The target is a bacterial type II toxin-antitoxin system toxin of the PemK/MazF family.

Target sequence: MPIPKRGEIWLADLGFAAKTRPVLILNTPFSDSDYALYTVVPHTTSTRNSAFMVTLSVTGLKPGSFNIQGLTAVSPTVFIRKLGKLQPNQMELIEISVKKMAWVPVIFCVIRNSI

Starting minibinder: NGEQYLVVVIRLKGGRWEQDVTPVSNLREALEVLERYRREMKNLSEFSRRRLERLIEEIKEELQ

This is the structural model for those sequences.
């Protein structure tokens, strides 16, 4: 049973409207005593002109962008299947954009507790 | 009757994403936790403050 890992792209069921879209996994592994939550960045085909939309060509994904401002936490229950993985240089571009958004970002979210 | 939501604060510290998780029973309780963060956290970046305020507003709209 595969466990989502940092740099991987997974198809995920996000939000209340049951929207399914690719997400990029940002976090490192957590301990068994922590909530098993993943920090993710969603992908969209509706690219806007923004410093926080990172457009990357990724095998297996429709043309589009990673929406850095959509960074959020999700339960592992939302993941459907692995779609691929970013190359290290692509991951660097994502991380640069996150740091530009806020050098020490603090992100608030509320998710349904599915456990 | 149960904890239906998690209020999550994600921080990037030392190259690692860390999570602070507060389970709550409903969206009204989630709102109370978030409003406490808004009052108590004084060093939020402009992005983080706007994100928190947007989340609070979204929950208030849902509770209408």
């Amino acid at each position: 049973m595969p466990i989502p890992k940092r740099g991987e792209i997974w198809l995920a069921d996000l939000g209340f409207a049951a929207k399914t879209r690719p997400v990029l996994i940002l976090n490192t592994p957590f301990s068994d005593s922590d909530y098993a939550l993943y920090t993710v960045v969603p992908h969209t085909t509706s690219t806007r002109n923004s410093a926080f939309m990172v457009t990357l060509s990724v095998t297996g994904l429709k043309p589009g962008s990673f929406n850095i401002q959509g960074l959020t936490a999700v339960s592992p229950t939302v993941f459907i299947r692995k779609l691929g993985k970013l190359q290290p240089n692509q991951m660097e571009l994502i991380e640069i954009s996150v740091k530009k958004m806020a050098w020490v970002p603090v992100i608030f979210c509320v998710i349904r507790n599915s456990i | 009757n149960g904890e239906q939501y998690l209020v999550v604060v994600i921080r990037l510290k030392g190259g690692r994403w860390e999570q602070d998780v507060t389970p709550v029973s409903n969206l009204r309780e989630a709102l109370e936790v978030l409003e406490r963060y808004r009052r108590e956290m004084k060093n939020l970046s402009e992005f983080s403050r706007r994100r928190l305020e947007r989340l609070i507003e979204e929950i208030k709209e849902e509770l209408q």

Every structure and binding outcome here is a prediction, with no experimental measurement behind it.

We begin with Q4L, which is predicted to weaken binding. The binder's Q4, on its first strand, forms a backbone hydrogen bond with target N113. Leucine could in principle keep that bond, but this design cannot be placed reliably on the target, so the cause stays open. The starting design remains the current lead.

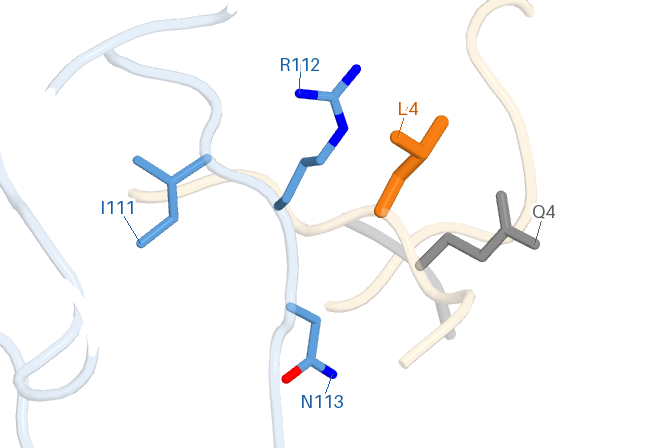
Q4L laid onto the earlier design's pose near target I111, R112 and N113, with the old side chain gray, the new one orange and target residues blue. Here and below, any dashes link polar atoms that lie close in one sampled model; a bond that most other predictions lack is treated as absent in the text.

L55V, in the binder's second helix, leaves predicted binding about the same. Leucine rests against target F108 and C109, while the shorter valine only grazes F108 and V110. That packing seems dispensable here, and the lead stands.

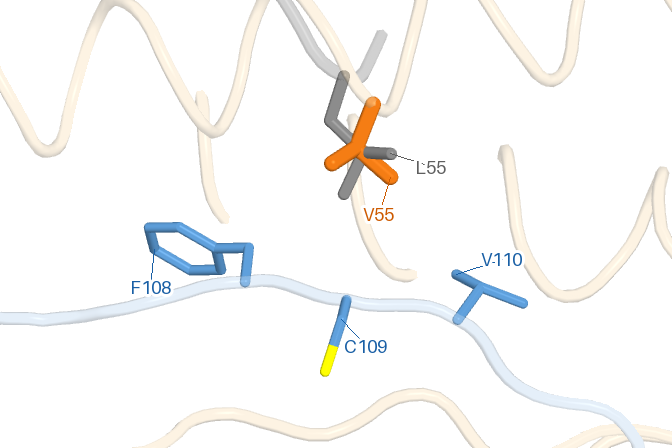
L55V with target F108, C109 and V110.

R51Q, on the same helix, is predicted to be harmless but no help. Arginine hydrogen-bonds to the backbone of target Q69 and L71. Glutamine instead bonds to the backbone of target F108 and leans on that residue, so one polar anchor may replace another. We keep arginine.

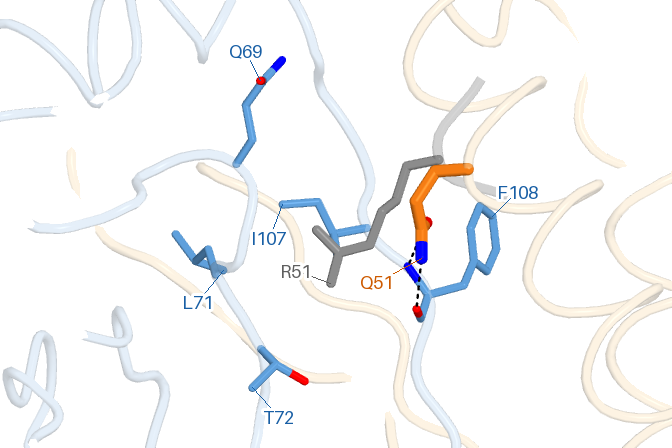
R51Q with target Q69, L71 and F108.

L44W/S45V, in a binder loop, is computed to be unfavorable. Originally L44 lies against target V106 and F108, and S45 brushes target A102. The new design has no dependable pose. Tryptophan may be too bulky, but we cannot separate the two substitutions.

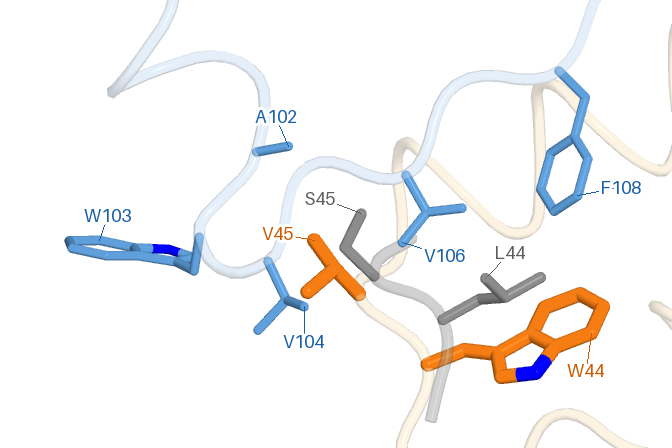
L44W/S45V with target A102, V106 and F108.

I10L is predicted to bind more tightly and becomes the current lead. Both side chains, on the binder's first strand, meet target T72, A73 and I107, and the backbone bond to I107 holds. Leucine actually loses target T39, while binder V7 gains target V110. The contacts don't clearly explain the improvement; perhaps branching farther from the backbone fits this site better.

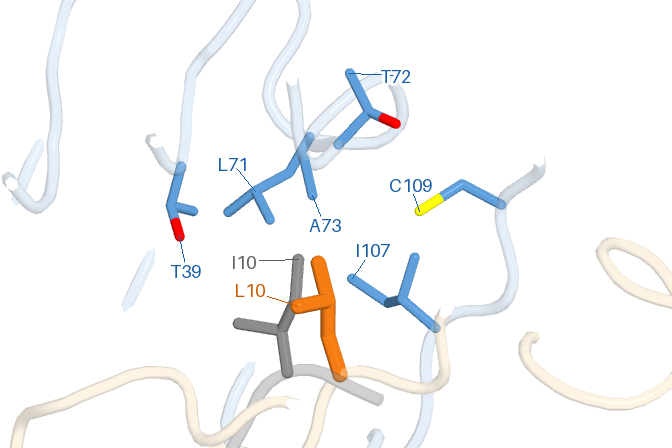
I10L with target T39, T72, A73 and I107.

R16L/L55F is expected to be a weaker binder than the current lead. On the binder's second strand, R16 trades a hydrogen bond to the backbone of target T28 for leucine's contact with target F30. F55 reaches the same target residues as leucine, F108, C109 and V110, but binder V7 and A30 lose V110. The ring may crowd its neighbors, though either substitution could be responsible.

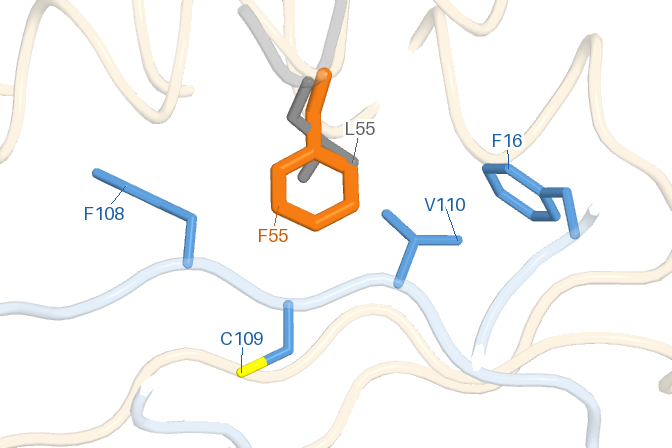
L55F with target F108, C109 and V110.

With Y5W/L10I, binding is predicted to weaken. On the first strand, tryptophan keeps tyrosine's contacts with target V110 and R112 and adds I111. Isoleucine retains leucine's partners, yet binder V7 again loses target V110. Since this reverses a favorable substitution, I10 is the likelier culprit.

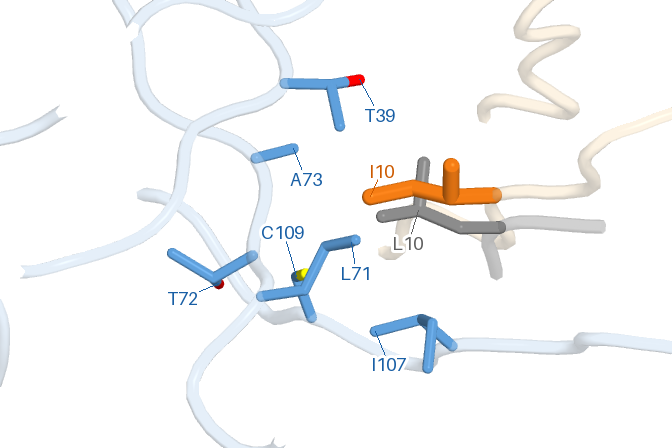
L10I with target T72, A73 and I107.

Y5W/L12N is computed to be favorable, and takes over as the current lead. The larger ring of W5 adds target F16 and I111 to V110 and R112. Farther along the strand, leucine's contact with target A102 gives way to asparagine's hydrogen bond to the backbone of target V104, plus a backbone-to-backbone bond with P105. Both changes plausibly help, and neither can claim the credit alone.

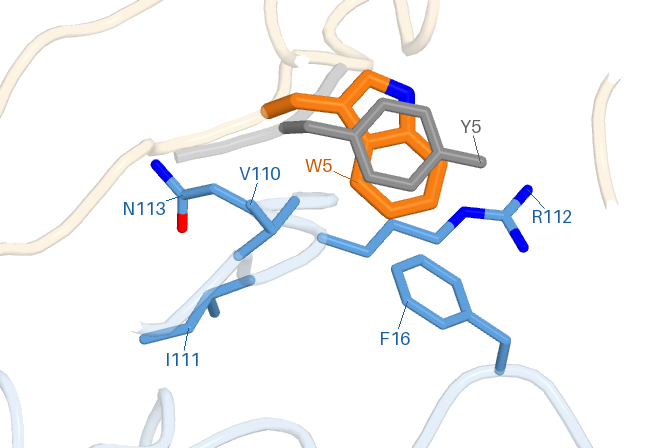
Y5W with target F16, V110, I111 and R112.

L6F/V21E is predicted to bind far more weakly. Phenylalanine, on the first strand, keeps target Y35 and the backbone bond to I111, and gains packing with I111, but loses L37 and N113. On the second strand, position 21 moves from target Y35 to L37. A bulky ring and a charge may each sit poorly on this hydrophobic patch.

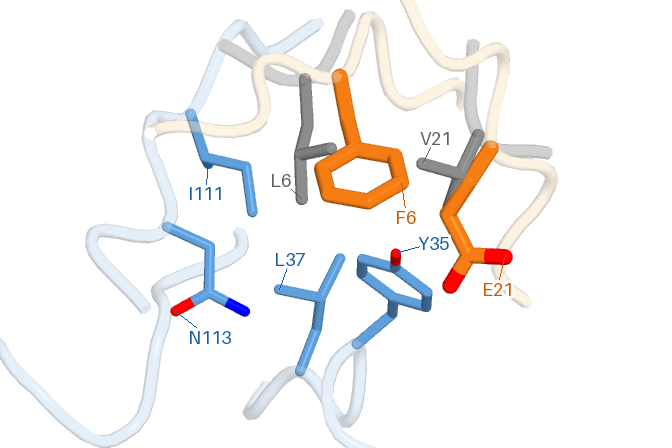
L6F/V21E with target Y35, L37, I111 and N113.

Q4S/W17F makes little predicted difference. Serine preserves both kinds of hydrogen bond that glutamine now makes with target N113. On the second strand, phenylalanine keeps tryptophan's contacts with target L71 and I107 while giving up V104 and V106. A smaller nonpolar ring appears sufficient, but the lead is unchanged.

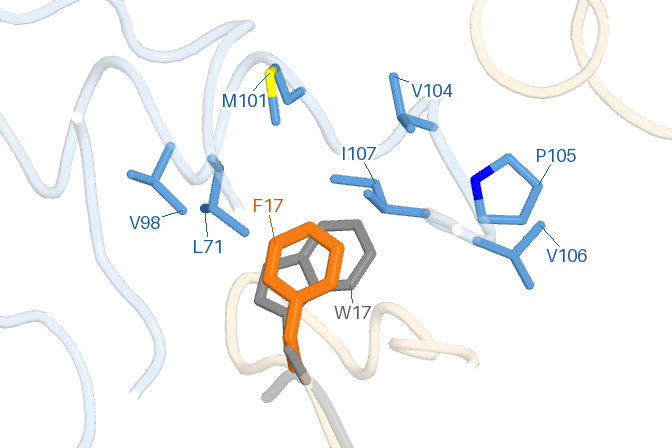
W17F with target L71, V104, V106 and I107.

Q4S alone is also computed to be neutral. Serine loses glutamine's packing against target N113 but retains the hydrogen bonds. Set beside the leucine result, this suggests that polarity matters more than length here.

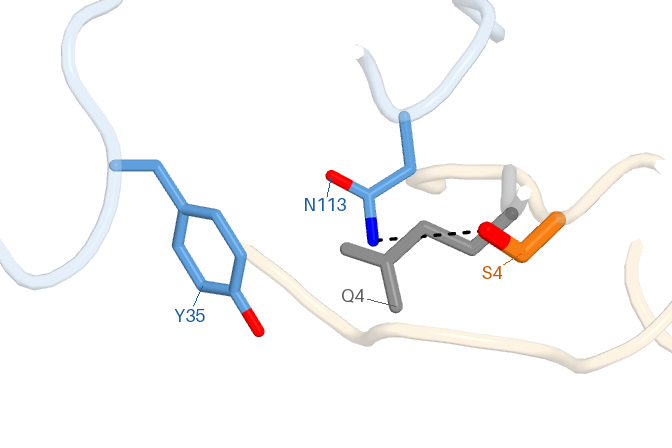
Q4S with target Y35 and N113.

For R16E, predicted binding hardly moves. In the current lead, this arginine only skims target F30, and glutamate makes no lasting contact. Tolerating a charge reversal suggests that the position is peripheral.

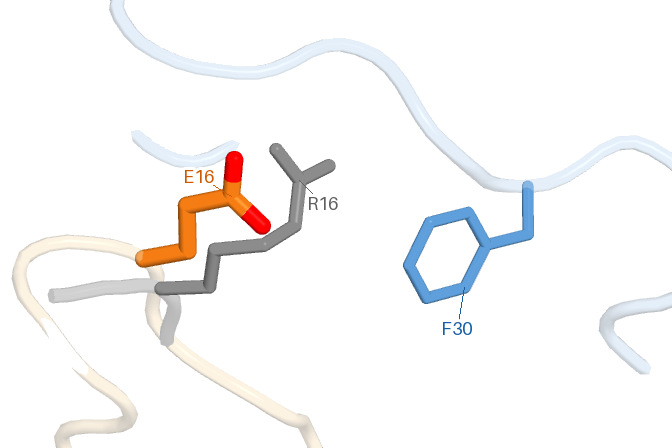
R16E with target F30.

L10I/W17Y is expected to be a much weaker binder. Isoleucine loses the contact that leucine now has with target C109. Tyrosine keeps target L71 and reaches V98, but loses V104, V106 and I107, and binder Q19 loses its hydrogen bond to target L37. Since phenylalanine is tolerated at 17, tyrosine's hydroxyl may be unwelcome among these nonpolar residues, compounding the return to isoleucine.

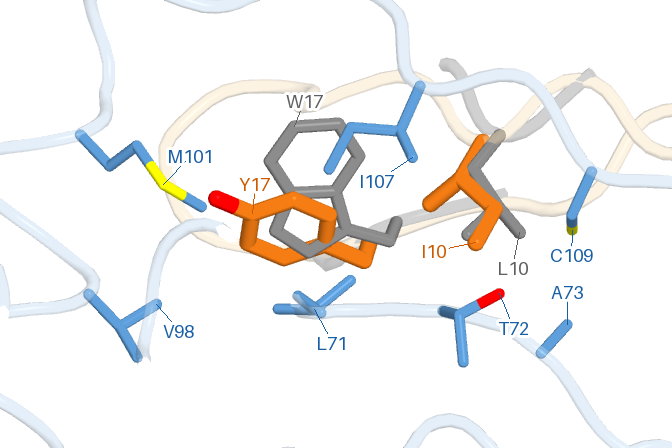
L10I/W17Y with target L71, V98, I107 and C109.

L10F/L55V is predicted to bind about as tightly as the current lead, which stays. Phenylalanine adds target T39 and L71 to leucine's partners, while valine keeps only target V110, dropping F16, F108 and C109. Position 10 evidently has room for a ring, although a gain there could be masking a loss at 55.

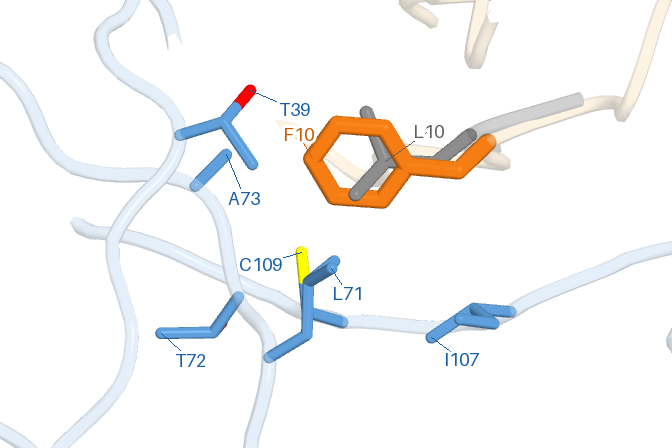
L10F with target T39, L71, T72 and A73.

N12H is predicted to be harmless, without improving on the lead. Histidine gives up the hydrogen bonds to target V104 and P105 and settles against A102. Meanwhile, binder R16 and W17 gain hydrogen bonds to target T28 and N27, respectively, which may compensate.

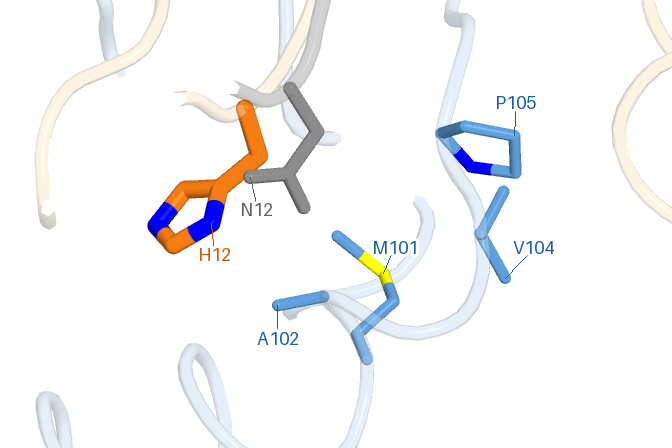
N12H with target A102, V104 and P105.

R51L/I59M, both in the second helix, is computed to be strongly unfavorable. Leucine's side chain cannot make arginine's hydrogen bonds to the backbone of target Q69 and L71, and it loses I107 too. Methionine keeps isoleucine's partners, target F16 and V110. With glutamine tolerated at 51, the missing polar anchor is the likelier cause, though untested alone.

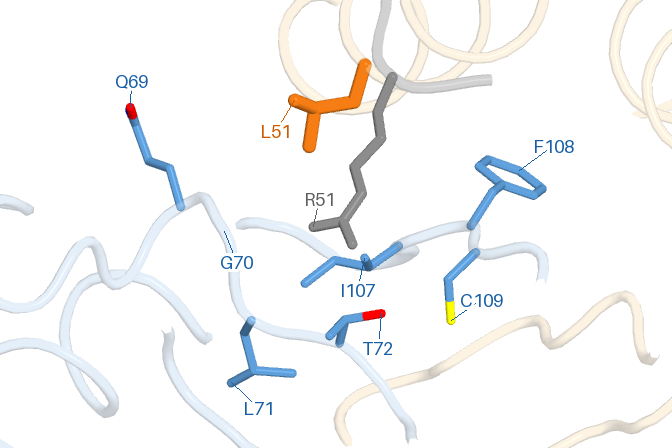
R51L with target Q69, L71 and I107.

V9I/L55V is predicted to strengthen binding and becomes the current lead. On the first strand, isoleucine meets the same target residues as valine, V106 and F108, with one more carbon to fill the space. V55 retains only target V110, while binder L6 and V7 regain contact with target I111 and V110. The earlier neutral result for L55V points toward V9I, but it came from a different background, so the credit stays with the pair.

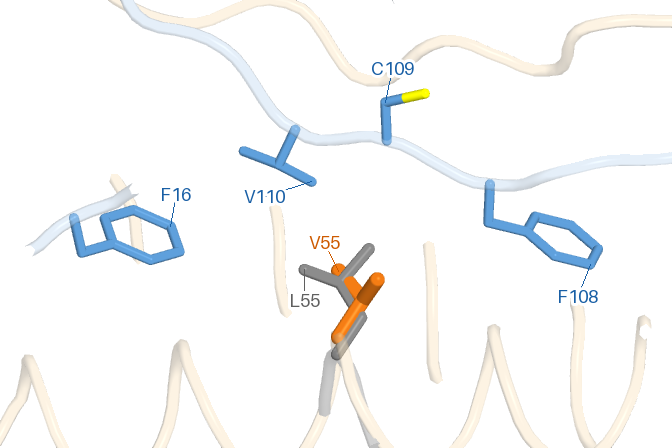
L55V with target F16, F108, C109 and V110.

S45Y is computed to be unfavorable. In this binder loop, serine lies against target W103. Tyrosine adds target P105, but binder L10 loses its packing with target I107. The ring may gain a peripheral contact at the expense of a central one, so we keep serine.

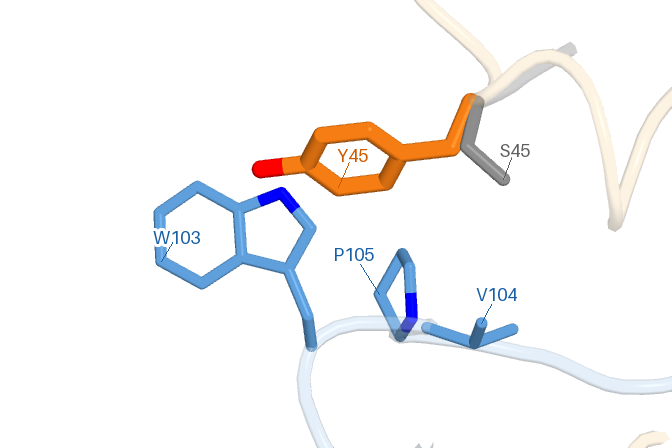
S45Y with target W103, V104 and P105.

The best design overall carries Y5W/V9I/I10L/L12N/L55V. It is predicted to bind far more tightly than the starting design, with a confidently modelled interface.

Final minibinder: NGEQWLVVILRNKGGRWEQDVTPVSNLREALEVLERYRREMKNLSEFSRRRLERVIEEIKEELQ

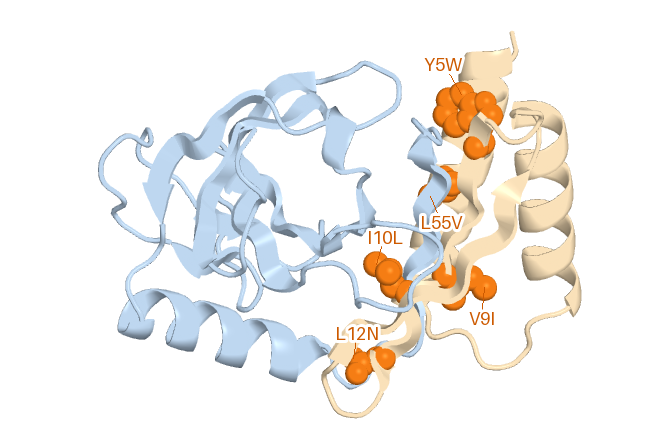
The final complex, with the target pale blue, the binder pale orange and side chains that differ from the start as orange spheres.

So what does this target want? The predictions favor a binder strand paired with its I107–N113 segment, through backbone bonds from binder positions 4, 6, 8 and 10. Along that strand they favor a polar residue at 4, leucine at 6 and leucine over isoleucine at 10, where phenylalanine also seems tolerated. The best design adds tryptophan at 5, isoleucine at 9 and asparagine or a comparable polar residue at 12, each introduced as part of a pair.

Around the strand, the predictions favor tryptophan or phenylalanine at binder position 17, against target L71 and I107, and a hydrogen-bond donor at 51 for the target's backbone. Nonpolar binder side chains cover target F108 and V110, with valine enough at 55, while the charge at binder position 16 matters little.

They disfavor leucine at binder position 4 and tyrosine at 45. On the less certain evidence of paired substitutions, they also argue against larger rings at 6, 44 and 55, glutamate at 21, tyrosine at 17 and leucine at 51.